The target is an ACT domain-containing protein from Virgisporangium aliadipatigenens.

Target sequence: MFGMLLQRVLLRLPDRPGSLGRVTMLMGRLGVDIHQVRVLARDGAHATDEFVVAVPGPVVGGCLVELLEEVEDVRVLGTWPVEESDDEWWPTPEKKAAPA

Starting antibody Fv, numbered sequentially along each chain: VH: DVQLQESGPSLVKPSQTLSLTCSVTGDSISFNIWSWIRKFPGNRLEYMGYVLFKGKSHYNPSLKSRISITRDTSKNQYYLDLNSVTTEDTATYYCANLVSPYWGQGTLVTVSA VL: DIVLTQSPATLSVTPGNSVSLSCRASQSVNRYLHWYQQKSHESPRLLIKAASERDSGIPSRFSGSGSGTDFTLSINSVETEDFGMYFCQQIDELPYTFGGGTKLEIK

All structures and binding effects described here are computed, with none measured.

## Leucine at heavy-chain 99

Heavy-chain V99, in CDR-H3, rests against target L30. What does V99->L do? Computed binding goes down sharply, and the complex cannot be placed with confidence. Both side chains are hydrophobic, so size or shape is the likely problem.

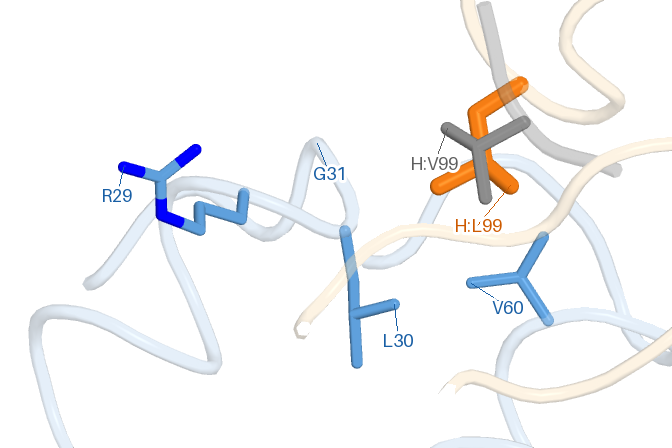
Heavy-chain V99->L, with the old side chain gray, the new one orange, and target R29, L30, G31 and V60 blue. These views use one predicted model apiece and draw its polar contacts as dashes; the text goes by what most predictions agree on, which may be fewer bonds.

## Tyrosine at heavy-chain 99

What about heavy-chain V99->Y + light-chain E53->S, replacing the valine on target L30 and a glutamate that grazes target F2? The pair is predicted to be very damaging. Again no reliable pose emerges. The bulky ring is a suspect, though its effect is not isolated.

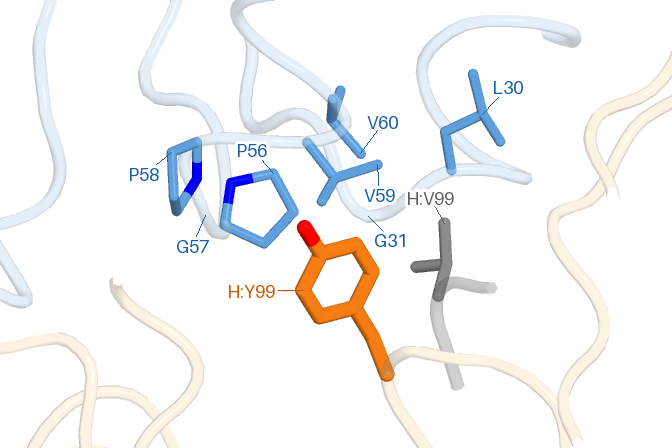
Heavy-chain V99->Y near target L30, G31 and P56 to V60.

## The edge of CDR-L3

Light-chain D92 only brushes target P58 and V59. Does removing its charge with D92->N matter? Predicted binding is essentially unchanged. Asparagine makes the same faint contacts, suggesting that the charge contributes little. The starting design remains the current lead.

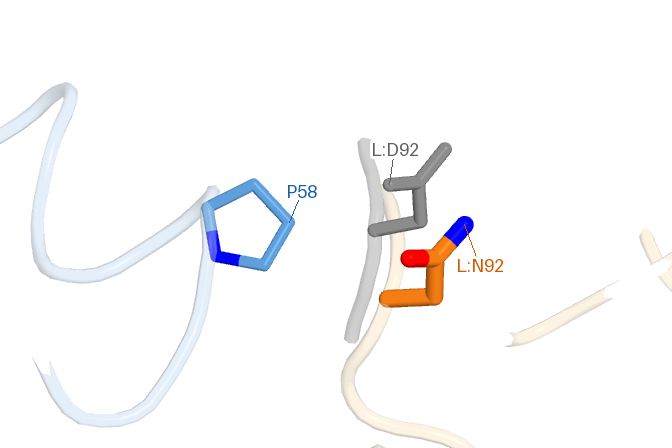
Light-chain D92->N beside target P58.

## Three loops together

Heavy-chain N32 grazes target L67, heavy-chain F53 packs against it, and light-chain Y32 lies on target G57 and P58. How does heavy-chain N32->D + heavy-chain F53->S + light-chain Y32->F fare? It is expected to enhance affinity and becomes the current lead.

Heavy-chain D32 stays peripheral, while S53 hydrogen-bonds to target E70. Light-chain F32 adds contacts with target G3 and L5, a largely nonpolar surface that may suit a ring without a hydroxyl. No single substitution can take the credit.

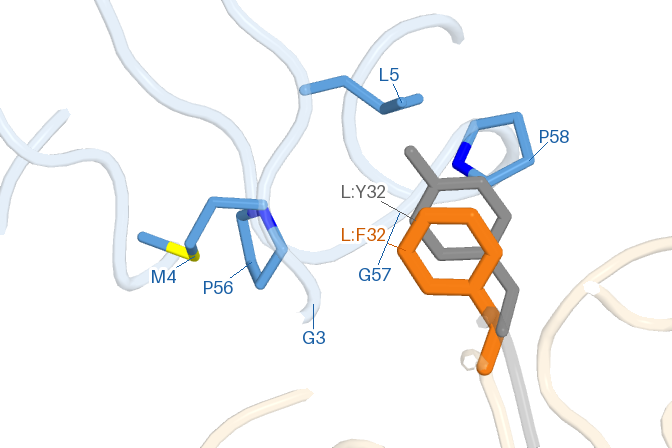
Light-chain Y32->F against target G3 to L5 and P56 to P58.

## CDR-H3 in a new background

Heavy-chain V99 now touches target V60 as well as L30. How does V99->L behave here? Predicted binding is greatly reduced, with no trustworthy pose. The space by these target residues probably favors the shorter valine.

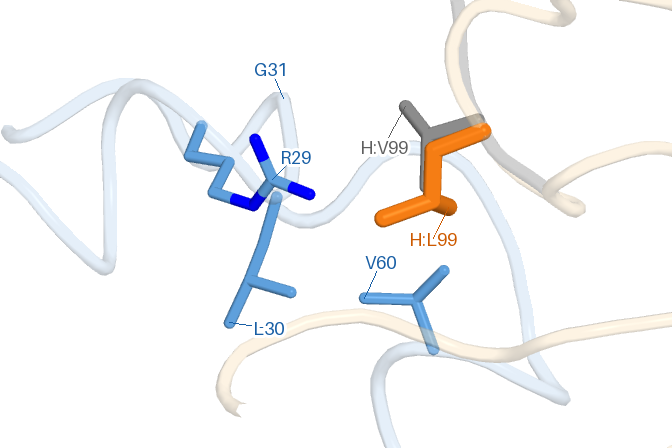
Heavy-chain V99->L near target R29, L30, G31 and V60.

## The rim of CDR-H1

Heavy-chain S30 has no consistent contact with the target. What comes of S30->V? The substitution is predicted to be tolerated, without a gain, and is not kept. Valine just reaches target R29, probably burying too little surface to matter.

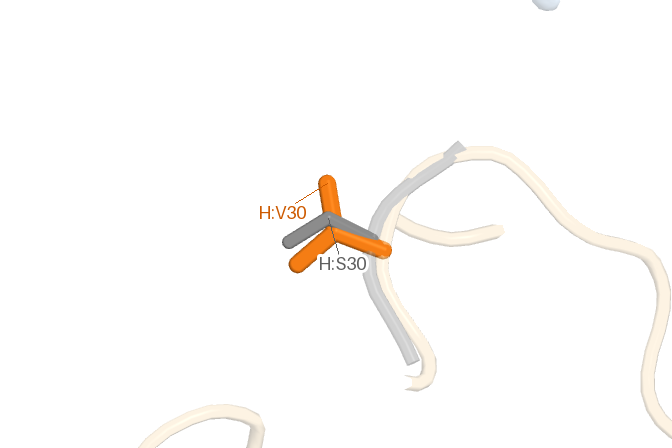
Heavy-chain S30->V, with no target residue close enough to be drawn.

## Pairing the third loops

Heavy-chain V99 sits on target L30 and V60, and light-chain D92 skims target P58 and V59. What happens with heavy-chain V99->L + light-chain D92->N? Computed binding goes down. Both new residues retain the old contacts, but light-chain A50 loses target G3. Since D92->N was neutral earlier, leucine is the likelier cause, although the contacts do not show clearly why.

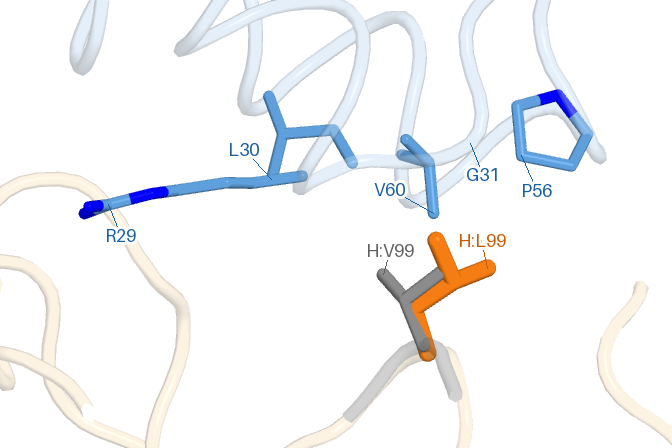
Heavy-chain V99->L among target R29, L30, G31, P56 and V60.

## A ring in CDR-H2

Heavy-chain Y50 leans on target C63. What is the effect of Y50->T? Predicted binding stays about level, so the current lead stands. Threonine makes no lasting target contact, and the bond from heavy-chain S53 to target E70 also disappears. Neither interaction seems essential.

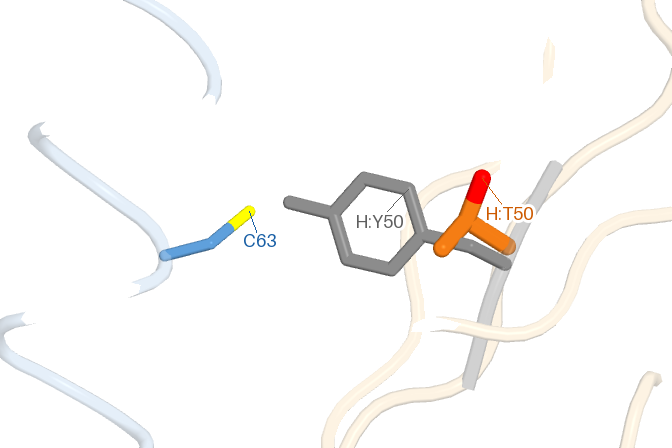
Heavy-chain Y50->T beside target C63.

## One carbon in CDR-H1

Heavy-chain I33 packs against target L30, C63 and L67. Does shortening it with I33->V make a difference? The change is predicted to be tolerated but brings no advantage, and isoleucine stays. Valine holds only C63, so the extra reach appears dispensable in this background.

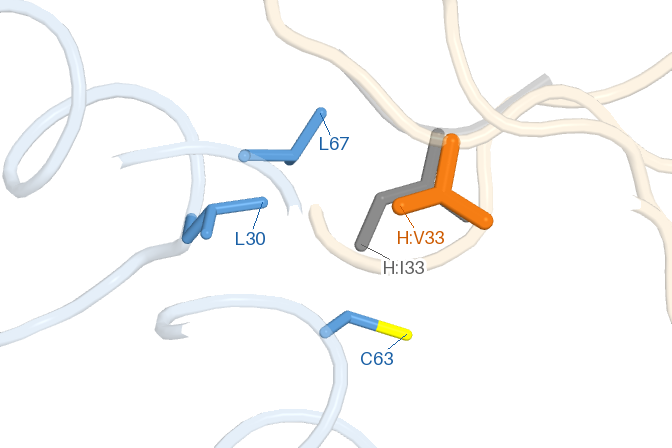
Heavy-chain I33->V facing target L30, C63 and L67.

## Around target E70

Heavy-chain S53 hydrogen-bonds to target E70, while heavy-chain K54 packs against that glutamate and bonds to it through its backbone. What follows from heavy-chain S53->R + K54->W? This variant is expected to reduce affinity severely.

Arginine forms no salt bridge and merely grazes target L67. Tryptophan lies against E70, but both hydrogen bonds are gone. Two bulky residues may distort the loop, and losing the lysine's charge beside an acid could add to the cost.

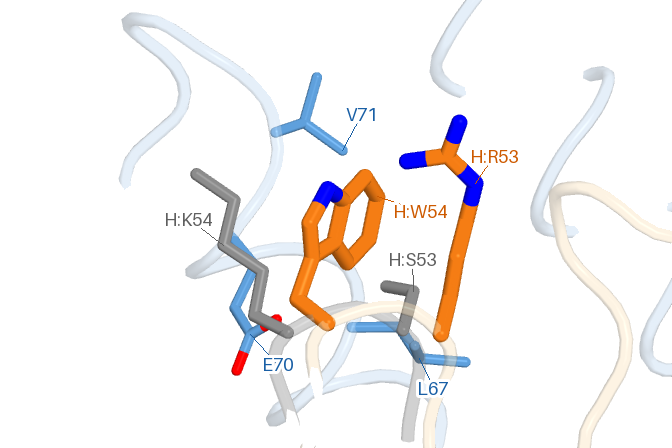
Heavy-chain S53->R + K54->W near target L67, E70 and V71.

## The first loop of each chain

Heavy-chain D32 lightly touches target L30 and L67, and light-chain R31 packs against target F2. What does heavy-chain D32->N + light-chain R31->A bring? Predicted binding is improved, making this the current lead.

The restored asparagine also brushes target R29, and the alanine just meets target G3. Heavy-chain F31 gains packing against target L30, L67 and L68. Removing charges near nonpolar surfaces may let the loops settle closer, but the two contributions cannot be separated.

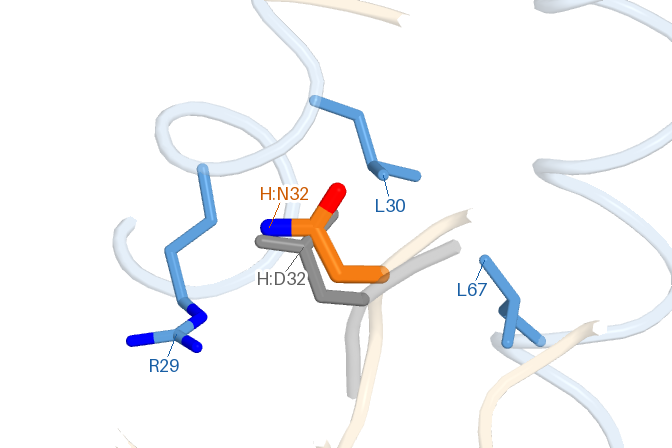
Heavy-chain D32->N near target R29, L30 and L67.

## Ring or branch in CDR-L1

Light-chain F32 now spans target G3, M4, L5, G57 and P58. How does F32->L compare? It is expected to hurt binding. Leucine keeps only the two glycines, and heavy-chain S28 loses its backbone hydrogen bond to target R29. A broad, flat ring seems better able to bridge these two stretches of the target.

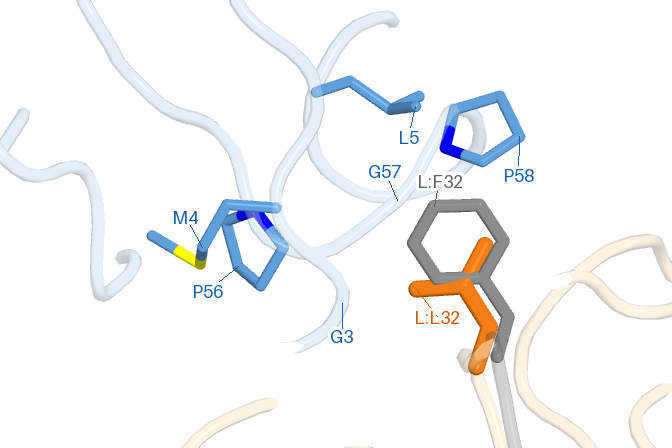
Light-chain F32->L against target G3 to L5 and P56 to P58.

## Around target E66

Heavy-chain L52 lies along target C63, E66 and L67, and heavy-chain K56 forms a salt bridge with E66. What results from heavy-chain L52->Y + K56->E? Computed binding goes down.

Tyrosine keeps the packing and adds a hydrogen bond to E66, but the new glutamate puts a like charge beside that same residue. Heavy-chain F31 also loses target L30 and L67. Repulsion is a plausible cause, though tyrosine's own effect is unknown.

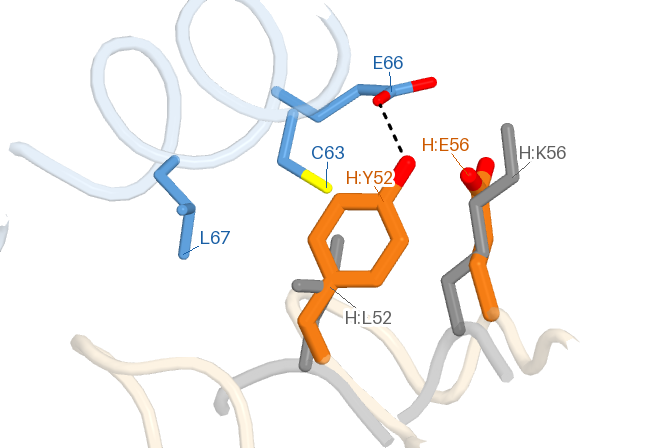
Heavy-chain L52->Y + K56->E beside target C63, E66 and L67.

## An amide in CDR-L3

Light-chain I91 makes only glancing contact with target P56 and P58. What does I91->N change? It is predicted to be advantageous and becomes the current lead.

Asparagine hydrogen-bonds to the backbone of P56, whose carbonyl can accept a bond that isoleucine cannot offer. Heavy-chain F31 also gains target L64, and heavy-chain I33 gains target V60. This single substitution suggests that a well-placed polar group is worth more here than a loosely packed hydrophobic one.

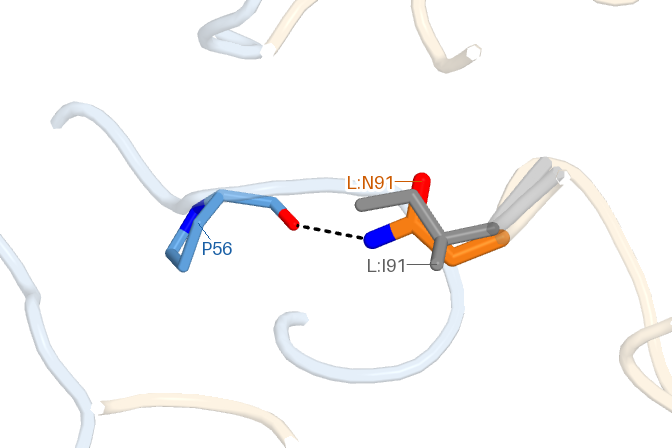
Light-chain I91->N beside target P56.

## Three conservative swaps

Heavy-chain I33 contacts target L30, V60 and C63, heavy-chain V99 contacts L30, and light-chain Y96 contacts target V59. How does heavy-chain I33->V + heavy-chain V99->L + light-chain Y96->F fare? Predicted binding is reduced.

Light-chain F96 keeps V59, but heavy-chain V33 holds only C63, and L99 merely skims L30 and V60. Heavy-chain F31 loses target L30, L64 and L67. The leucine is suspect given its history, though the other substitutions may contribute.

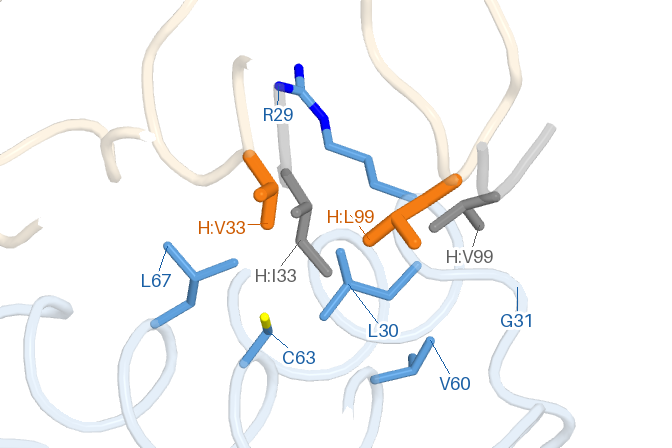
Heavy-chain I33->V + V99->L near target R29 to G31, V60, C63 and L67.

## What this target wants

The best design carries heavy-chain F53->S and light-chain R31->A + Y32->F + I91->N, with heavy-chain N32 back as it began. Its interface is confidently modelled, and its predicted binding is far better than that of the starting design.

Final sequence: VH: DVQLQESGPSLVKPSQTLSLTCSVTGDSISFNIWSWIRKFPGNRLEYMGYVLSKGKSHYNPSLKSRISITRDTSKNQYYLDLNSVTTEDTATYYCANLVSPYWGQGTLVTVSA VL: DIVLTQSPATLSVTPGNSVSLSCRASQSVNAFLHWYQQKSHESPRLLIKAASERDSGIPSRFSGSGSGTDFTLSINSVETEDFGMYFCQQNDELPYTFGGGTKLEIK

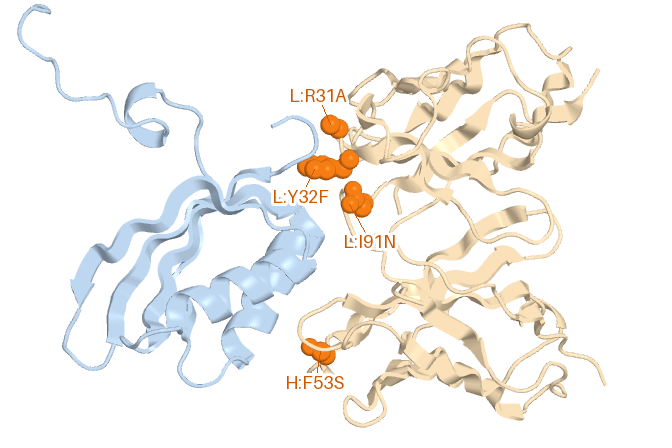
The whole final complex, with the target pale blue, the binder pale orange, and side chains that differ from the start as orange spheres.

The predictions favor hydrophobic cover for the target's helices. Heavy-chain F31 spreads over target L26, L30, L64, L67, L68 and V71, supported by heavy-chain I33, L52 and a compact V99. On the light chain, they favor an aromatic ring at 32 bridging target G3 to L5 and G57 to P58, and asparagine at 91 bonding to the backbone of target P56. Light-chain L94 and Y96 cover target V59.

Around this core, the best model pairs opposite charges, heavy-chain D27 with target R29 and heavy-chain K56 with target E66. Small residues at heavy-chain 53 and light-chain 31 belong to favored combinations, while heavy-chain 30, 33 and 50 and light-chain 92 each allow some variation.

The predictions argue against enlarging heavy-chain 99 or replacing the light-chain 32 ring with leucine. With less certainty, since these changes came in pairs, they also disfavor bulky residues at both heavy-chain 53 and 54 and a negative charge facing target E66.